The target is the ribosomal silencing factor RsfS from Eubacteriales: MDSKTMAMAAAKALYDRKGEHVDVIHVADMTIIADYMVLASGNSPIQVRALCDDLQEKMAEQGVDCIRLEGYASGRWIVCDYGDLLVHIFHKEEREFYNLERLWSDGGNVERYEG

The starting binder is a nanobody (VHH): QVQLQESGGGLVQPGGSLRLSCTASESISNTNVLGWYRQISGKERELVARIIVIFNKPDYSDSVKGRFTITRDNTKNTVYLQMNSLKRGDTAVYYCNADPSSDDSIEHIWGQGTQVTVSS

Folding the sequences together gives this model.
Amino acid sequence: MDSKTMAMAAAKALYDRKGEHVDVIHVADMTIIADYMVLASGNSPIQVRALCDDLQEKMAEQGVDCIRLEGYASGRWIVCDYGDLLVHIFHKEEREFYNLERLWSDGGNVERYEG
Amino acid sequence: QVQLQESGGGLVQPGGSLRLSCTASESISNTNVLGWYRQISGKERELVARIIVIFNKPDYSDSVKGRFTITRDNTKNTVYLQMNSLKRGDTAVYYCNADPSSDDSIEHIWGQGTQVTVSS
């Protein structure tokens, strides 16, 4: 599965599980760490962890396994590493604090996933 | 229980330089983010520079890009902010910030702040 298809599958999984402000960012031209980043927010640490669990289940149904998780226990900022895709699931307050969109946006590489 | 101690603030003329240091009481290799924020009098605290560990990349606000450099020395649990070409608008209290990665009950950790004053 190519990196864009993985990114859209992740975005759909998070959106369908009621993740808020699901953004897809194409970063291949800015860094070598990934081709895409997907961001989503949850309203509580419990919801953030649930979003991560559902994401992993939905991606695994499509034959894509998470290579590495960071931050799962805290539920403040979870990073799900799929190689060419990094998925960031934030508690909403942490997302406002870090504002990663500002770091990776070039004005034309961010798409809000809306279904 | 992570504690942050800033040093290096002071009075400097426009165009001058200062180097701020922030030392953590525990290893900073376990933190996701280390950074510098500042509060200009009458304004809310704003980002200056940060290092996001998973990206291995410094992030700078537009107002300081090209003038300030953030670096990290994990062996000394220290993050540095080299501030060059200082302007009067850089006058502020500068705060070090860390986000411990492992405990969902802990707020962000802030130092007490160090005053930087750019004045002729």

Residues are numbered sequentially along each chain, not by an antibody scheme, and all swaps are in the binder. Every structure and outcome here is computed, and none is measured.

The site combines a hydrophobic surface (target I33, M37, W77, V79, F97, Y98, L100, L103 and W104) with charged residues such as target R76, E94 and R102. The nanobody's CDR2 covers much of this surface, CDR1 meets target W77 and Y98, and CDR3 reaches target S74, R76 and the helix bearing F97.

## Mutant 1: D59L+E107D

D59 in CDR2 forms a salt bridge with target R102 and rests against L103, while E107 in CDR3 grazes target R76. Predicted engagement is reduced relative to the starting design. No reliable pose emerges. Losing the salt bridge is a plausible cause, although the swaps are not separated.

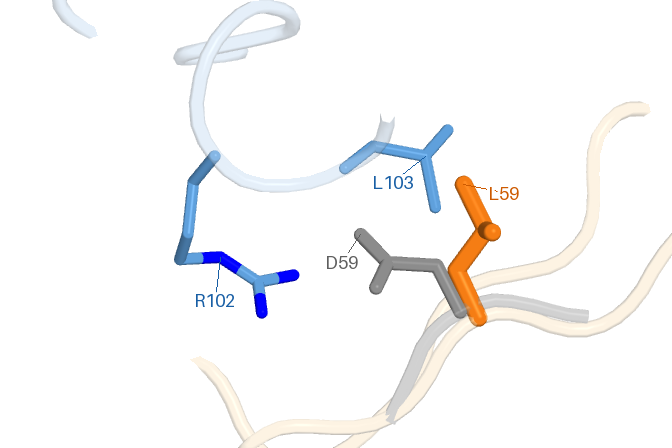
D59L overlaid on the earlier pose near target R102 and L103, with the old side chain gray, the new one orange and target residues blue. Dashes in these pictures mark polar contacts in a single prediction; some don't hold up in repeat predictions, and the text doesn't count them.

## Mutant 2: V33T+S101D

V33 in CDR1 lies against target W77 and Y98, and S101 in CDR3 has no stable partner. With both swaps applied, binding is expected to stay about the same, and neither is kept. T33 hydrogen-bonds to target Y98, binder N32 takes over the W77 contact, and D101 approaches target E70. Repulsion between these acids may offset the new bond.

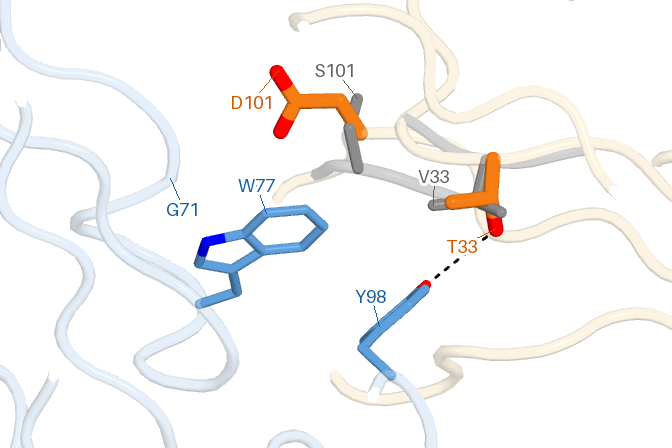
V33T+S101D with target G71, W77 and Y98.

## Mutant 3: I52F+I54L

In CDR2, I52 touches target W77 and I54 touches target V79. Modelled binding rises, and this mutant becomes the current lead. F52 reaches target W77, Y98, L100 and L103, L54 stays on V79, and binder R50 gains a hydrogen bond to the target F97 backbone. The aromatic ring probably fills the hydrophobic surface better, though L54 may contribute.

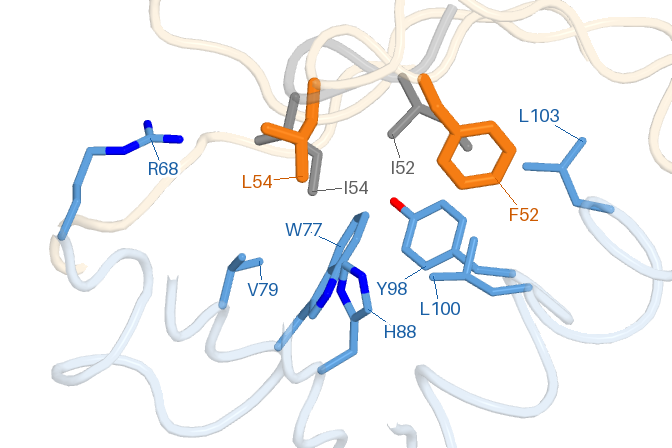
I52F+I54L with target W77, V79, Y98, L100 and L103.

## Mutant 4: K57N+S102P

K57 in CDR2 lies along target L103 and W104, while S102 in CDR3 skims target G71, A73 and S74. The pair is predicted to impair binding severely. N57 scarcely reaches either partner, and P102 only brushes target S74. Asparagine seems too short to replace lysine's packing, and proline may also distort CDR3.

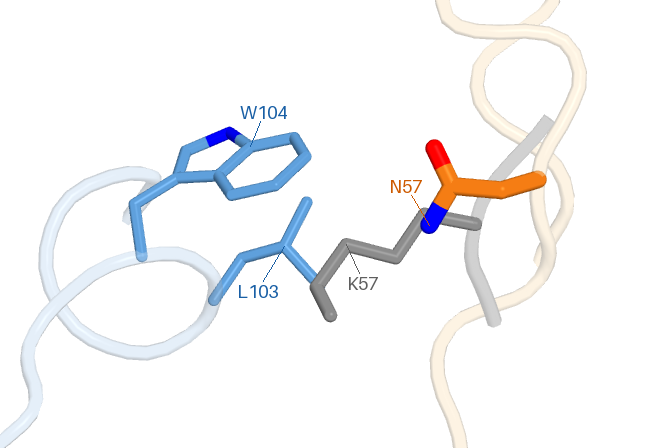
K57N with target L103 and W104.

## Mutant 5: P58G+S102T

P58 in CDR2 grazes target L103, and S102 is similarly peripheral near target G71, A73 and S74. For this mutant, predicted affinity holds steady, and the current lead is retained. Both new residues make only glancing contact, which may explain the tolerance.

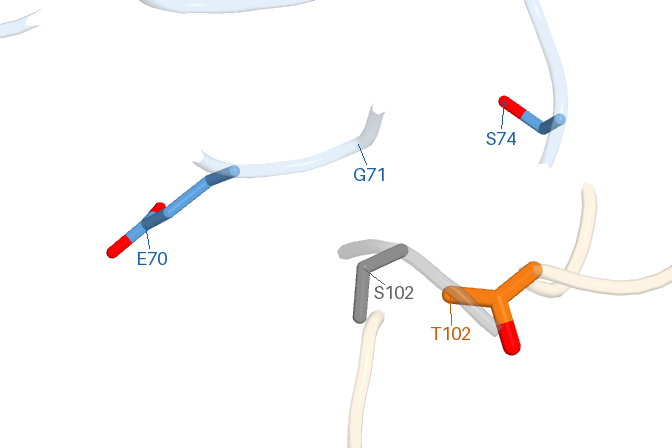
S102T with target E70, G71 and S74.

## Mutant 6: L54D+D59F

L54 covers target V79, and D59 pairs with target R102. Computed engagement falls far below that of the current lead, with no dependable pose. Placing a charge against valine and removing a salt bridge could each be costly.

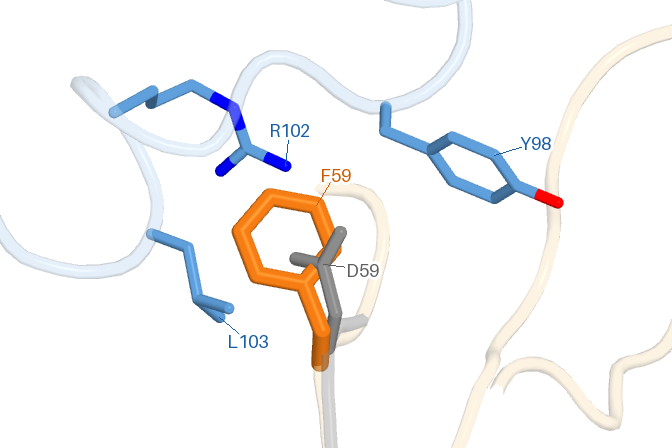
D59F overlaid on the earlier pose, with target Y98, R102 and L103.

## Mutant 7: K57Y+D59E

K57 and D59 together contact target R102, L103 and W104. When both are swapped, binding is expected to weaken sharply. The binder cannot be placed with confidence. Since glutamate preserves the charge at 59, its extra length or the replacement of lysine by a bulky ring may be responsible.

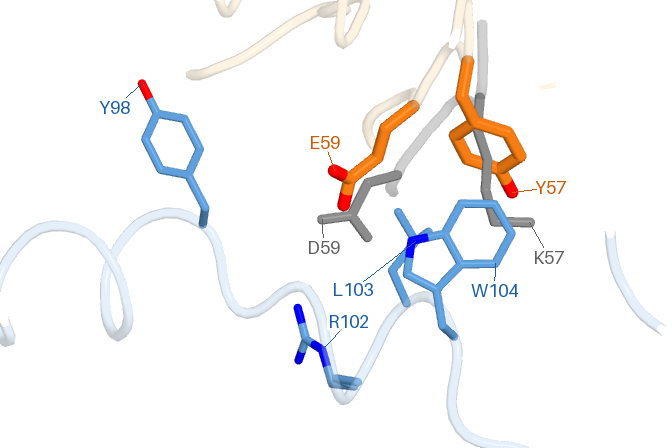
K57Y+D59E with target Y98, R102, L103 and W104.

## Mutant 8: F55V

F55 in CDR2 nestles among target I33, M37, H88, L100, L103 and W104. With valine there, modelled binding drops steeply, and no convincing pose remains. This single swap suggests that hydrophobicity alone is insufficient, as a small branched side chain is unlikely to span the pocket.

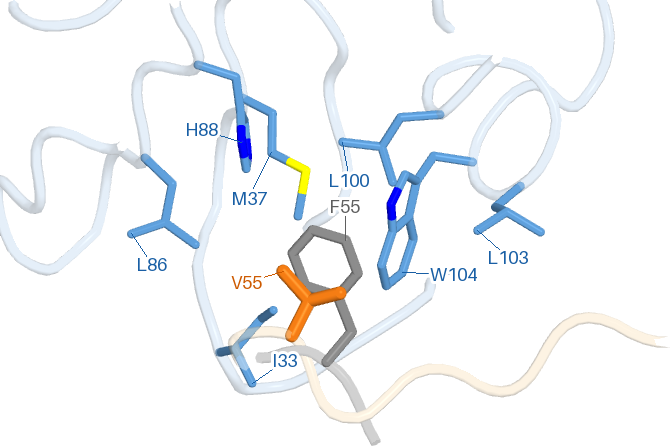
F55V with target I33, M37, L86, H88, L100, L103 and W104.

## Mutant 9: S101D+D104T

In the current lead, S101 brushes target G71, and D104, also in CDR3, has no persistent contact. The pair is predicted to improve binding, and both swaps are carried forward. Neither new residue touches the target steadily. Binder D103 gains packing against target A73, while binder D99 loses its packing against target Y98. These contacts do not clearly explain the gain.

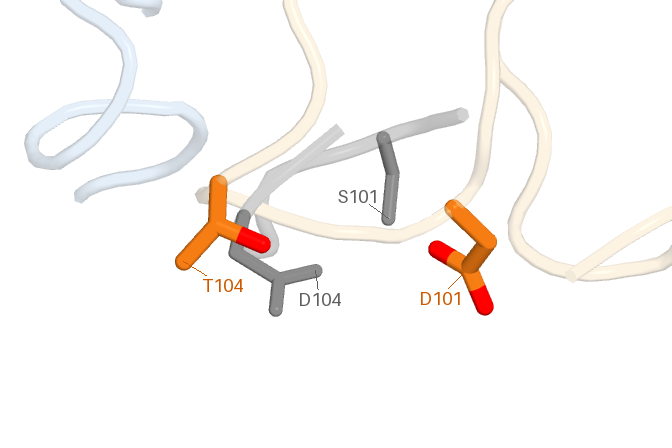
S101D+D104T, with no target residue close enough to draw.

## Mutant 10: R50Y+L54P

R50 in CDR2 hydrogen-bonds to the backbone of target F97 and Y98, despite the like charge of R102 nearby, and L54 rests on target V79. For this mutant, predicted affinity declines greatly, leaving no trustworthy pose. Tyrosine probably cannot reproduce arginine's hydrogen bonds, and proline may bend CDR2.

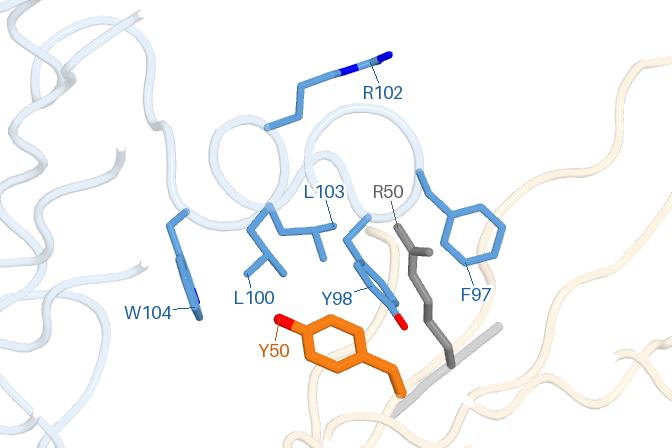
R50Y with target F97, Y98, L100 and R102.

## Mutant 11: K57I

K57, which leans on target L103 and W104, is swapped alone. Predicted engagement is much reduced relative to the current lead. I57 touches target I33 and W104 but leaves L103. Binder F55 loses target M37 and L100, and binder R50 loses its bond to target F97. Lysine's flexible stem and charged tip may seat CDR2 in a way that shorter, branched or aromatic residues cannot.

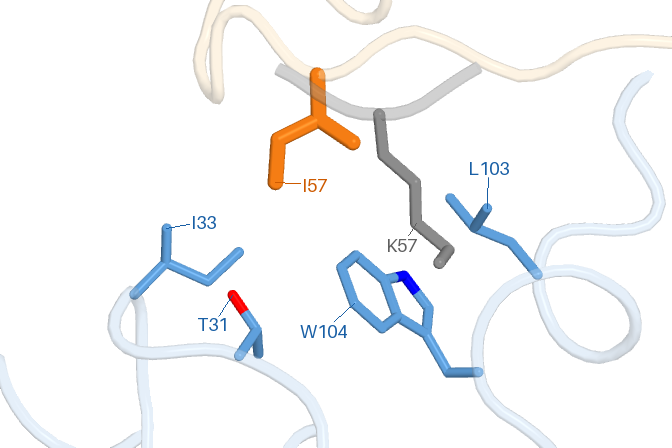
K57I with target T31, I33, L103 and W104.

## Mutant 12: V33T

V33 still contacts target W77 and Y98. With threonine in its place, binding is expected to strengthen greatly, and this mutant becomes the current lead. T33 stays against target Y98, which gains packing and a hydrogen bond from binder N32. Some contacts lapse, including the bond from binder H108 to target E94. A small polar residue may help CDR1 settle around the tyrosine. The neutral result of V33T+S101D suggests that the benefit depends on the surrounding sequence.

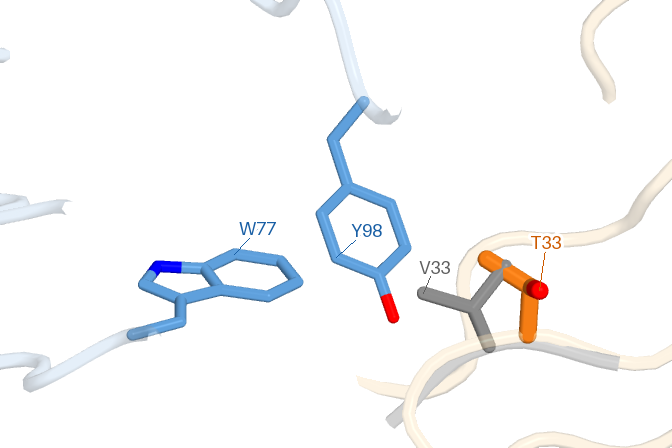
V33T with target W77 and Y98.

## Mutant 13: R50Y+S105N

R50 holds the backbone of target F97 and Y98, while S105 in CDR3 skims target S74 and R76. Modelled binding drops heavily, and the pose is unresolved. A second large loss involving R50Y points toward the arginine's hydrogen bonds, although neither mutant isolates that swap.

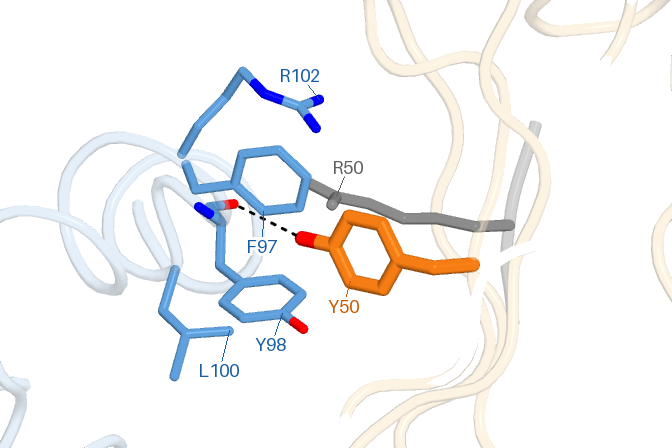
R50Y with target F97, Y98, L100 and R102.

## Mutant 14: T33F+D101L

T33 touches target Y98, and D101 now hydrogen-bonds to target S74. The pair is predicted to impair binding badly, and no reliable pose is found. Phenylalanine may crowd a space suited to valine or threonine, while leucine's side chain cannot form the hydrogen bond.

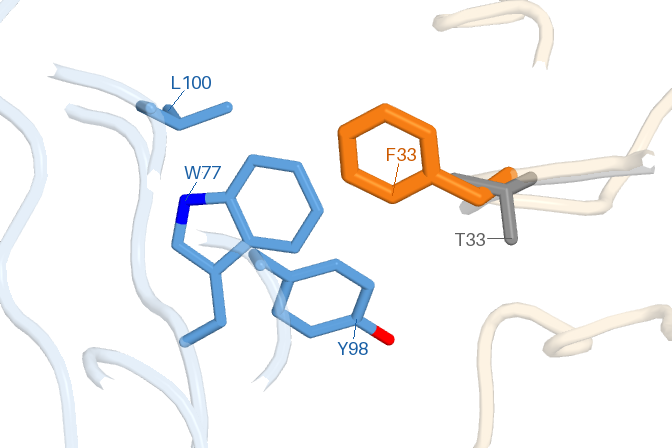
T33F with target W77, Y98 and L100.

## Mutant 15: F52Y+I106F

F52 sits among target W77, Y98, L100 and L103, and I106 in CDR3 meets target R76, E94 and Y98. For this mutant, computed affinity declines sharply. Y52 bonds to the target Y98 backbone but loses W77, while F106 lies against target P45, R76 and H91. Binder D103 loses its backbone bond to target S74. Either the added hydroxyl or the bulk at 106 could be displacing useful contacts.

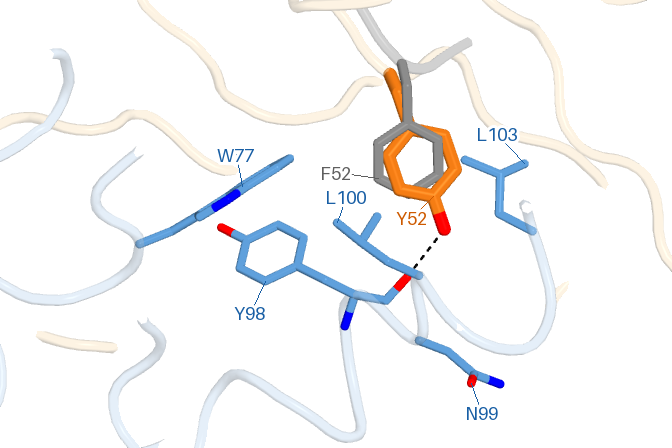
F52Y with target W77, Y98, N99, L100 and L103.

## Mutant 16: T33P+I106V

T33 and I106 both touch target Y98, with I106 also reaching R76 and E94. When both are swapped, binding is expected to weaken greatly. P33 contacts target W77 and Y98, but binder N32 loses both. V106 trades its packing for a backbone hydrogen bond to target R76. A reshaped CDR1 and a shorter side chain at 106 are both plausible causes.

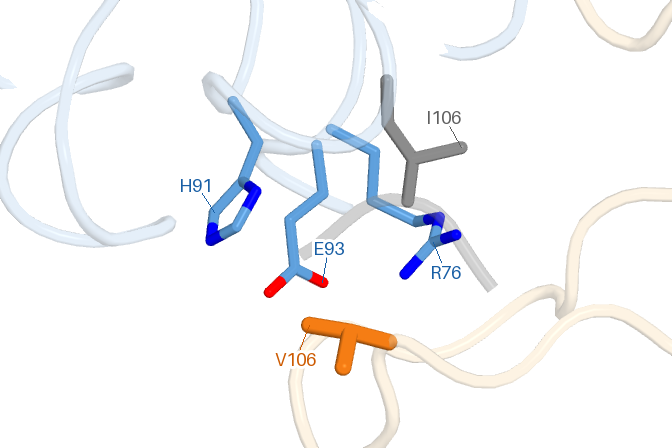
I106V with target R76, H91 and E93, the old binder overlaid on the new pose.

## Mutant 17: D99H+I106F

D99 in CDR3 touches and hydrogen-bonds to target Y98, and I106 spans target R76, E94 and Y98. Predicted engagement is far below that of the current lead. H99 keeps the Y98 contacts and adds target F97, but F106 only grazes target R76 and E93. Binder D103 again loses its bond to target S74, which casts suspicion on I106F without excluding D99H.

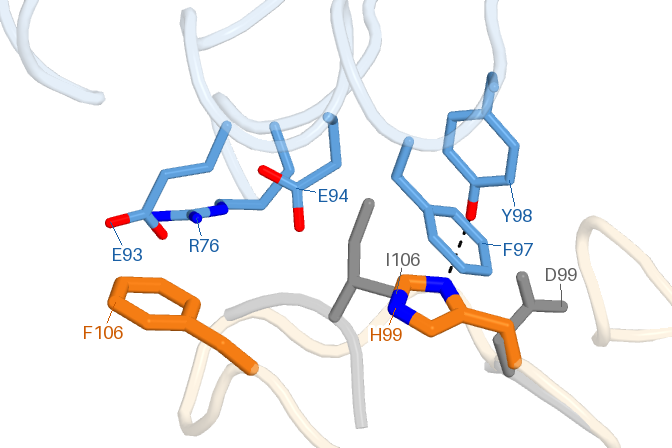
D99H+I106F with target R76, E93, E94, F97 and Y98, the old binder overlaid on the new pose.

## Mutant 18: T33W+K57F

T33 rests against target Y98, and K57 against target L103 and W104. Modelled binding drops steeply, with no credible pose. Tryptophan probably overfills position 33, and phenylalanine lacks lysine's flexibility and charge.

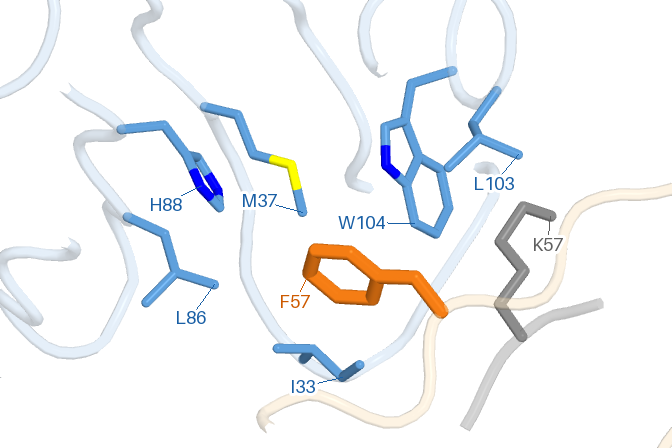
K57F with target I33, M37, L86, H88, L103 and W104.

## Final design

The best design is mutant 12, which carries V33T+I52F+I54L+S101D+D104T: QVQLQESGGGLVQPGGSLRLSCTASESISNTNTLGWYRQISGKERELVARIFVLFNKPDYSDSVKGRFTITRDNTKNTVYLQMNSLKRGDTAVYYCNADPDSDTSIEHIWGQGTQVTVSS

Its interface is confidently modelled, and it is predicted to bind far better than the starting nanobody.

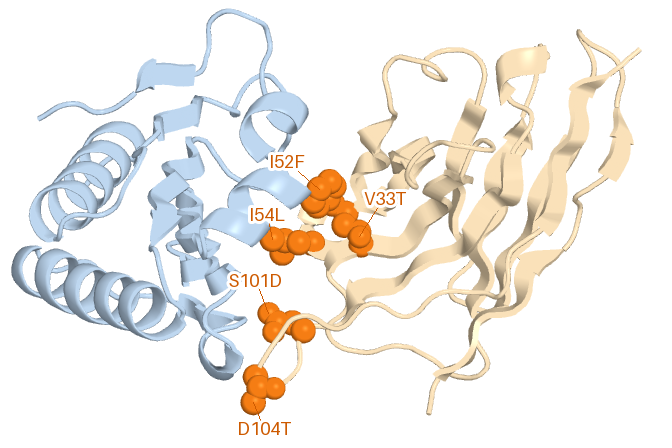
The final complex, with the target pale blue, the binder pale orange and side chains that differ from the start as orange spheres.

The predictions favor a hydrophobic CDR2 core, with F55 filling the pocket between target M37 and W104, F52 spanning target W77 to L103, and L54 on target V79. Around it, they favor R50 bonding to the target backbone, flexible K57 along target L103 and W104, and D59 opposite target R102. Target Y98 is best served by a small threonine at binder position 33, hydrogen bonds from binder N32 and D99, and aliphatic packing from binder I106. Binder D101 and D103 add hydrogen bonds to target S74.

Single swaps argue most directly against shrinking F55 or putting isoleucine at 57. Paired swaps also disfavor, less conclusively, aromatics or proline at 33, tyrosine at 50 or 52, aspartate or proline at 54, and replacing D59 or I106.